# Changing a nanobody against a Haloarchaeobius protein

The target is the halobacterial output domain-containing protein from Haloarchaeobius.

Target sequence, possibly a single domain: MHEDEHTESKATVQRQFDFEGIDPSMAVVQTLAEATEQPPLQVETLFDYIDPDALDTLLRSSGHGDFEPVTSVVFSIEERTVTVGCDGFVVVAGP

Starting nanobody, numbered sequentially along the chain: EVQLVESGGGVVQPGGSLRLSCVASRIIPNLGLTAWYRQTPGNQRDWLATIFSSGNALYADSVKGRFTVSRDNAKNTVYLQMNSLRPEDTALYYCRDFKRKYWGQGTLVTVSS

Modelled complex:
């Protein structure tokens, strides 16, 4: 990742993961920890806003290869927007 | 209304080991993503480890290599194996199922010579 500091020092953090090797929910925790510059100490706060088991199931079930029934999930955590793509892309934007 | 029960705490000497249990009540038929925390008086709760439904786990740097989280789906239980315990590990230990926002009473671990 080449960070773009000009996105106002609270820049969008983007990470690419392989969801065969890491759960989508784990990927979100790690990306949020980077975006907040804090350890994943506040894991409970993340999961007050989204069910991690539902997220993992939804994103992994879209690997059929027919059409793309689910391409991404977008949700808000406090003042941040999180996007998780079925292709392994995780974006945390804001505030 | 307590839906998770922590147990297994006690008094242990430095370098010792303890295994904590987090058991779901019958209202939660299957534990999902579960995390362990601890708290000392006057301080915030510290996250220690999270185990995902897949069995994959994340650990805080302070306990990585000493603590292991695991799950036994047949018993609807999550465990925290704590090895090489130190006096600074003295705390109330809590587990939390992420579908519920409840905290239990915790289980006390005291590490002292």
């Amino acid at each position: 990742m080449h960070e773009d500091e000009h996105t106002e020092s609270k820049a969008t953090v983007q990470r690419q993961f392989d969801f065969e090797g890491i759960d989508p929910s784990m990927a979100v925790v790690q990306t949020l920890a980077e975006a907040t510059e804090q350890p994943p100490l506040q894991v409970e706060t993340l999961f007050d806003y989204i069910d991690p088991d539902a997220l993992d199931t939804l994103l992994r079930s879209s690997g059929h290869g027919d059409f793309e029934p689910v391409t991404s999930v977008v949700f808000s955590i406090e003042e941040r927007t999180v996007t998780v793509g079925c292709d392994g892309f995780v974006v945390v934007a804001g505030p | 209304e307590v839906q998770l029960v922590e147990s297994g705490g006690g008094v242990v000497q430095p370098g010792g080991s303890l295994r904590l249990s987090c058991v779901a009540s019958r209202i939660i038929p299957n534990l999902g993503l579960t995390a362990w925390y601890r708290q000392t008086p006057g301080n915030q709760r510290d996250w220690l480890a999270t185990i995902f439904s897949s069995g994959n786990a994340l650990y805080a740097d302070s306990v990585k290599g000493r603590f292991t989280v695991s799950r036994d789906n047949a018993k609807n239980t999550v465990y925290l194996q704590m090895n090489s315990l130190r006096p600074e590990d003295t705390a109330l230990y809590y587990c939390r199922d992420f579908k519920r926002k409840y905290w239990g009473q915790g289980t006390l671990v005291t590490v002292s010579s």

Every structure and binding outcome here comes from computation rather than experiment.

## R96G

The binder bearing R96G is predicted to underperform the starting design. Glycine removes a positive side chain from CDR3, but neither version settles convincingly on the target, so contacts cannot explain the loss. R96 stays.

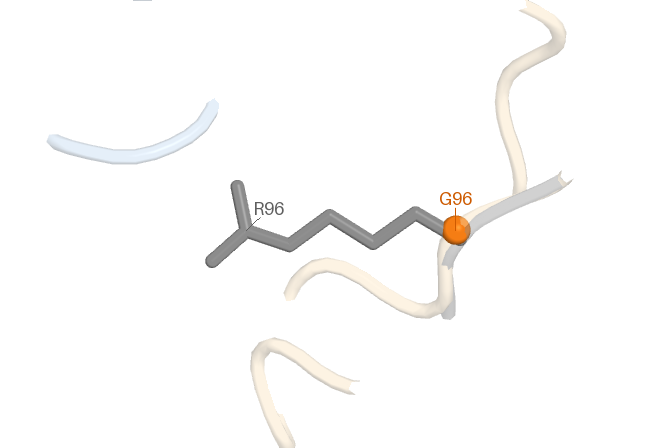
R96G, with the old binder laid onto the new pose and no target residue near enough to draw; close-ups show old side chains in gray, new ones in orange and target residues in blue. Dashes in these pictures mark polar contacts in a single prediction; the text goes by what most predictions agree on, which may be fewer bonds.

## F98W

F98W brings a predicted affinity gain and becomes the running best. The nanobody now has a credible placement, with this CDR3 tryptophan against the target's F47, D51 and P52. Its broad ring probably suits the surface offered by phenylalanine and proline.

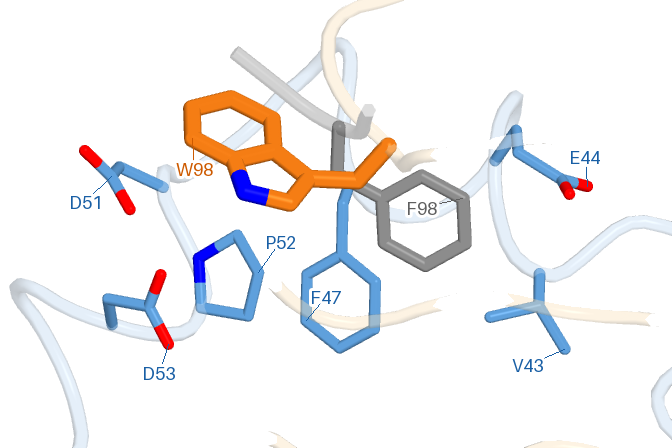
F98W beside target residues F47, D51 and P52.

## L58M

If L58M were made, predicted binding would be about the same. This CDR2 leucine rests on the target's M26, V29 and Q30. Methionine also reaches target P40, without evident benefit, so L58 stays.

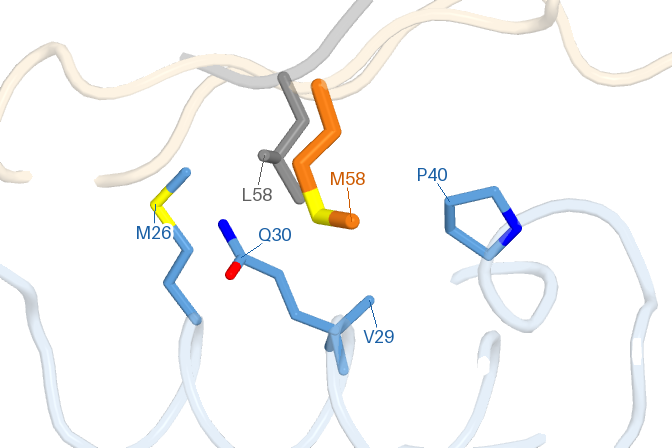
L58M with target residues M26, V29, Q30 and P40.

## T50Q

The way I see it, T50Q is a large loss for predicted binding. The CDR2 threonine only grazes the target's V43, and with glutamine the nanobody has no reliable placement. A longer polar side chain may not fit here. T50 stays.

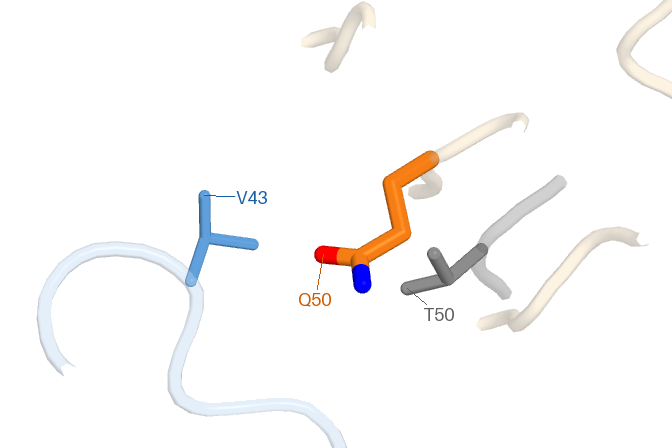
T50Q near target residue V43.

## N56D

The binder bearing N56D falls far below the running best in predicted binding. Asparagine in CDR2 lies against the target's M26, whereas the aspartate variant finds no convincing pose. The acidic target may repel the added negative charge. N56 stays.

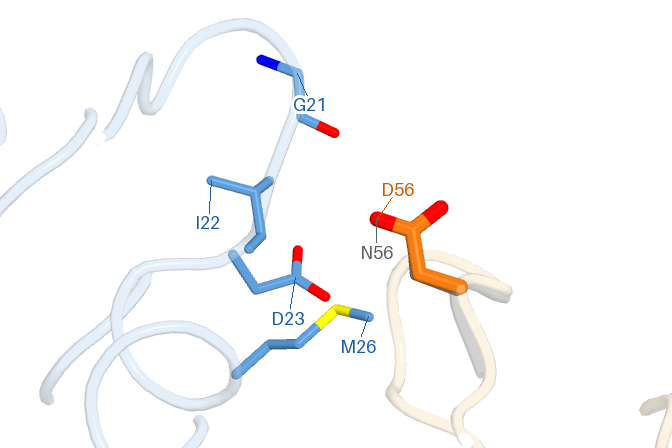
N56D laid onto the earlier design's pose, near target residues D23 and M26.

## F52W

F52W yields a gain in predicted affinity and joins F98W in the running best. The CDR2 phenylalanine touches the target's S25 and M26. Tryptophan covers target D23, M26 and V29 and hydrogen-bonds to S25. It likely helps by offering both a larger surface and a ring NH, which phenylalanine lacks.

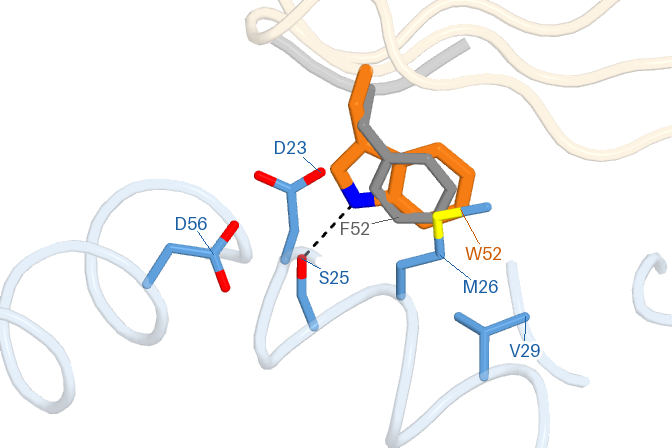
F52W among target residues D23, S25, M26 and V29.

## A35K+W98V

If A35K+W98V were made, modelled binding would suffer. In CDR1, lysine forms a salt bridge with the target's E44 where alanine has no lasting contact. Valine, however, keeps only target P52 from tryptophan's patch. Other contacts shift too: binder L33 gains a backbone hydrogen bond to target D53, while binder K101 loses its salt bridge to target D48. Neither change can be blamed alone, and both are dropped.

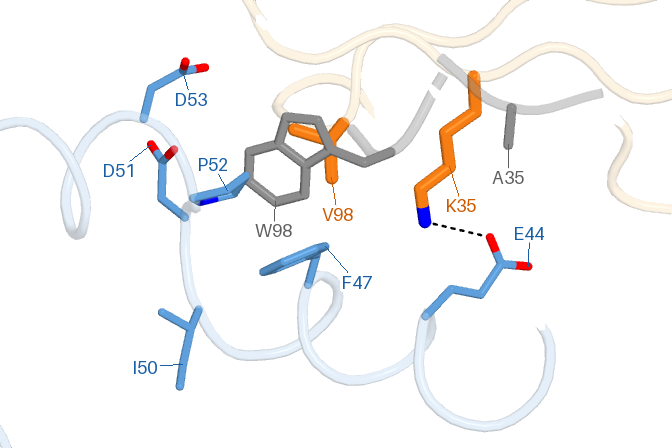
A35K+W98V with target residues E44, F47, D51 and P52.

## S54F

I read S54F as a large loss for predicted binding. The CDR2 serine hydrogen-bonds to the target's D23, and with phenylalanine no dependable pose emerges. The missing hydroxyl, the extra bulk or both could be responsible. S54 stays.

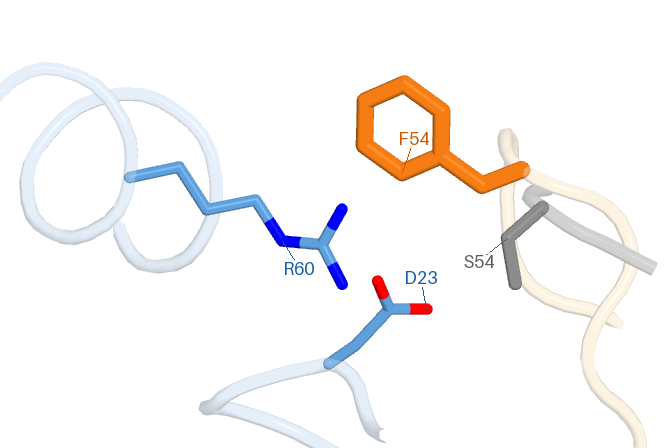
S54F near target residues D23 and R60.

## N56S

The binder bearing N56S is predicted to underperform the running best, in which N56 now hydrogen-bonds to the target's D23. Serine touches target M26 instead and may be too short to make that bond. Aspartate's side chain cannot donate it either, which fits the earlier loss. N56 stays.

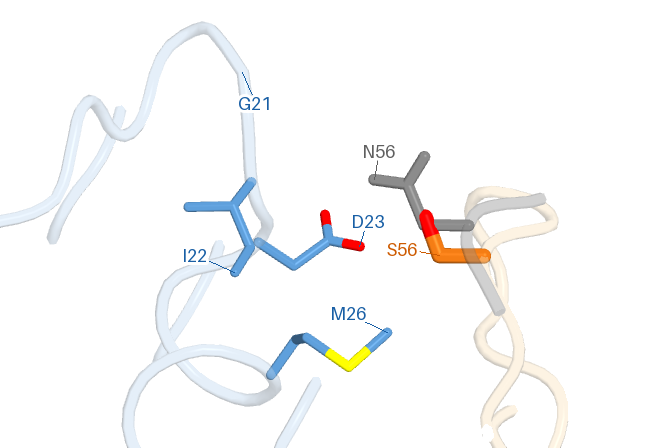
N56S beside target residues D23 and M26.

## L58F+W98L

L58F+W98L gives a predicted affinity loss. Phenylalanine keeps position 58's contacts with the target's M26, Q30 and P40 and adds V29. Leucine at 98 retains target F47 but trades D51 and P52 for V43 and E44. The two effects cannot be separated here, and neither change is kept.

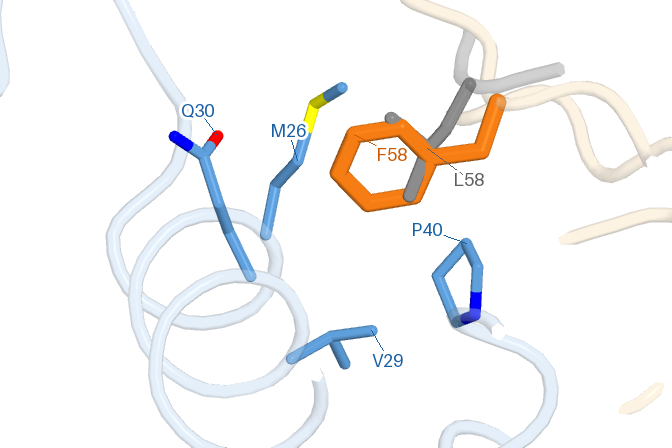
L58F with target residues M26, V29, Q30 and P40.

## T50E+S53T

With T50E+S53T, binding would be expected to weaken sharply. In the running best, T50 has no stable contact and S53 only brushes the target's D53, yet the variant cannot be placed reliably. Glutamate echoes the long glutamine tried earlier and adds negative charge, though S53T may contribute too. Both are dropped.

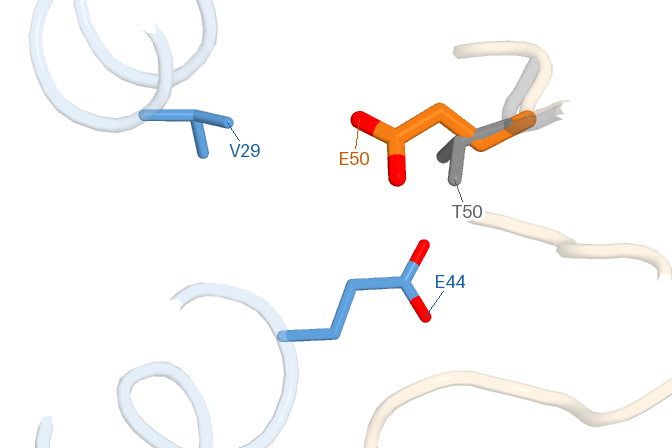
T50E laid onto the earlier design's pose, with target residues V29 and E44.

## W98Y

To my eye, W98Y is a non-event for predicted binding. Tyrosine covers the same target residues, F47, D51 and P52, so its ring seems an adequate substitute. An added hydrogen bond to D51 brings no clear advantage, and W98 stays.

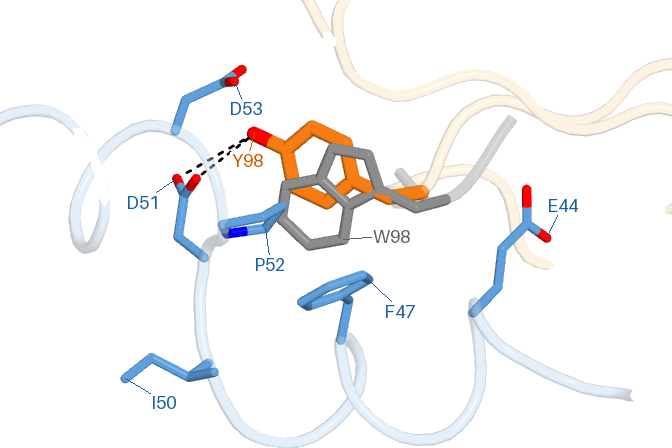
W98Y beside target residues F47, D51 and P52.

## T50A+L58M

The binder bearing T50A+L58M is predicted to outperform the running best, and both changes carry forward. Alanine lightly touches the target's L41, where threonine has no steady partner. Methionine adds target V29 to leucine's contacts with M26, Q30 and P40.

The framework also engages: binder Y37 hydrogen-bonds to the backbone of target L41, and the backbone of binder R45 bonds to target Q42. Binder R96 replaces K101 in the salt bridge to target D48. Since L58M alone is neutral in an earlier design, the smaller alanine may be letting the surfaces settle together, but the gain belongs to the pair.

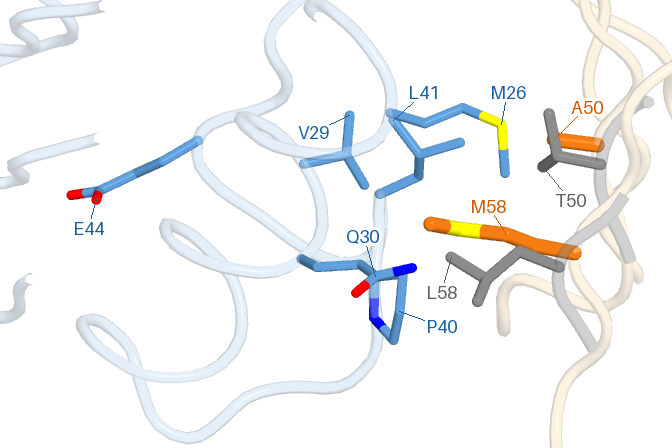
T50A+L58M with target residues M26, V29, Q30, P40 and L41.

## W98M

W98M comes out level in predicted affinity. Methionine leaves the target's F47, D51 and P52 for E44, and binder R96 loses its salt bridge. Binder K101 moves against target F47, which may compensate. A ring is apparently not essential at 98, but W98 stays.

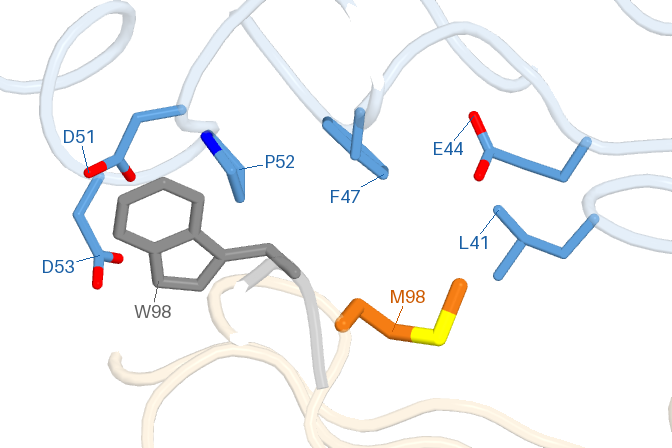
W98M with target residues E44, F47, D51 and P52.

## W98L

If W98L were made, predicted binding would be compromised. Leucine gives up tryptophan's patch for the target's V43. Binder Y37 and R96 switch to target E44, binder R45 loses its bond to target Q42, and binder K99 pairs with target D53. Perhaps branched leucine fits less easily than a flat ring or flexible methionine. W98 stays.

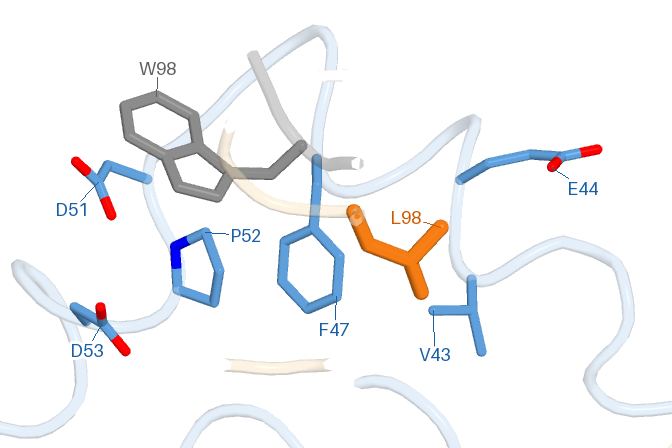
W98L with target residues V43, E44, F47 and P52.

## L33N

As I see it, L33N is a large loss for predicted binding. The CDR1 leucine sits against the target's F47 and P52, while asparagine only skims P52 and D53. New salt bridges from binder R96 and K101 to target E44 and D48 do not rescue the design, suggesting that nonpolar contact matters here. L33 stays.

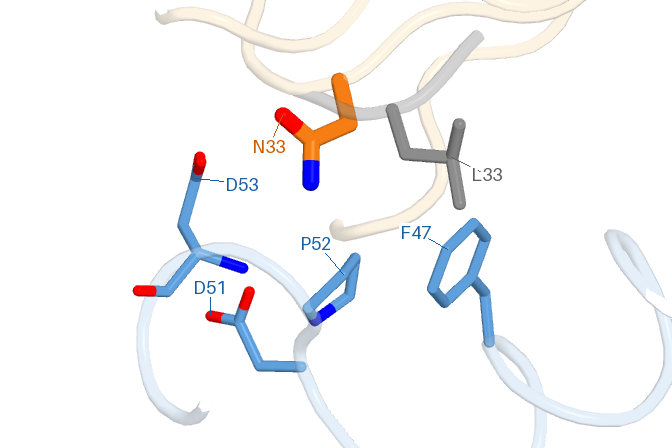
L33N near target residues F47, P52 and D53.

## M58F

The binder bearing M58F is predicted to trail the running best by a wide margin. Methionine lies across the target's M26, V29, Q30 and P40, but phenylalanine leaves the nanobody without a trustworthy pose. A rigid ring may be harder to accommodate, although it does reach this patch in the earlier, also weaker, L58F+W98L design. M58 stays.

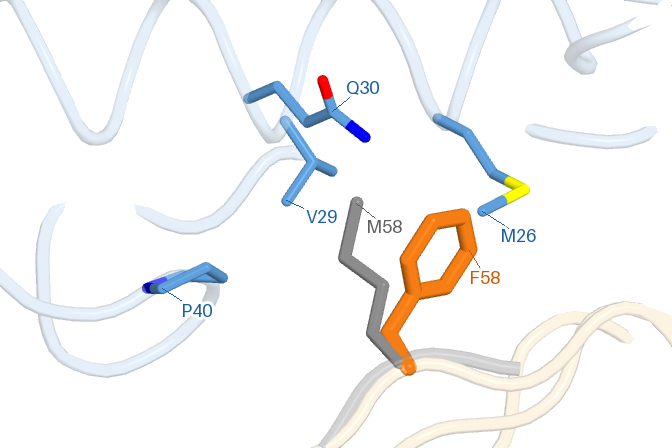
M58F laid onto the earlier design's pose, with target residues M26, V29, Q30 and P40.

## T50A+F52W+L58M+F98W and what the target wants

The overall best design carries T50A+F52W+L58M+F98W. Its predicted binding is far better than the start's, with moderate confidence in the modelled interface.

Final sequence: EVQLVESGGGVVQPGGSLRLSCVASRIIPNLGLTAWYRQTPGNQRDWLAAIWSSGNAMYADSVKGRFTVSRDNAKNTVYLQMNSLRPEDTALYYCRDWKRKYWGQGTLVTVSS

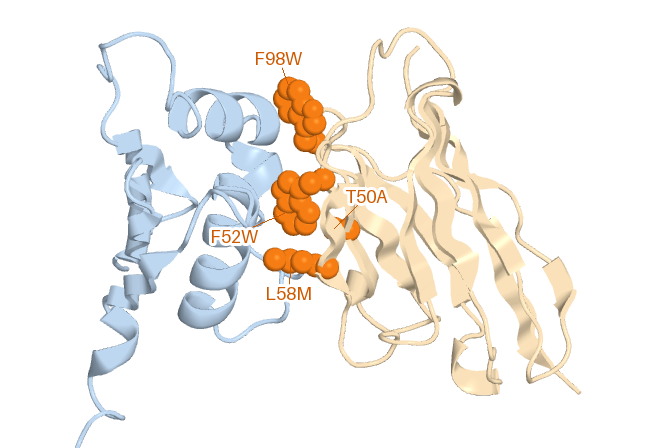
The final complex, with the target in pale blue, the binder in pale orange and the side chains that differ from the start as orange spheres.

The predictions favor a binder that covers two largely nonpolar patches. Around the target's F47 and P52, they favor leucine at binder position 33 and tryptophan at 98, where tyrosine or methionine does about as well. Around the target's M26 and V29, they favor tryptophan at 52, which also hydrogen-bonds to target S25, and methionine or leucine at 58. The best design pairs that methionine with a small alanine at 50.

Polar contacts complete the modelled interface. Binder S54 and N56 hydrogen-bond to target D23, binder S53 bonds to target D53, and binder R96 pairs with target D48. Framework residues Y37, R45 and W47 hold the target's loop from P40 to Q42.

On the binder, the predictions argue against long polar side chains at 50, asparagine at 33, phenylalanine at 54 or 58, aspartate or serine at 56, glycine at 96 and leucine at 98. They also suggest judging the interface as a whole, since an extra hydrogen bond or salt bridge does not reliably improve a design.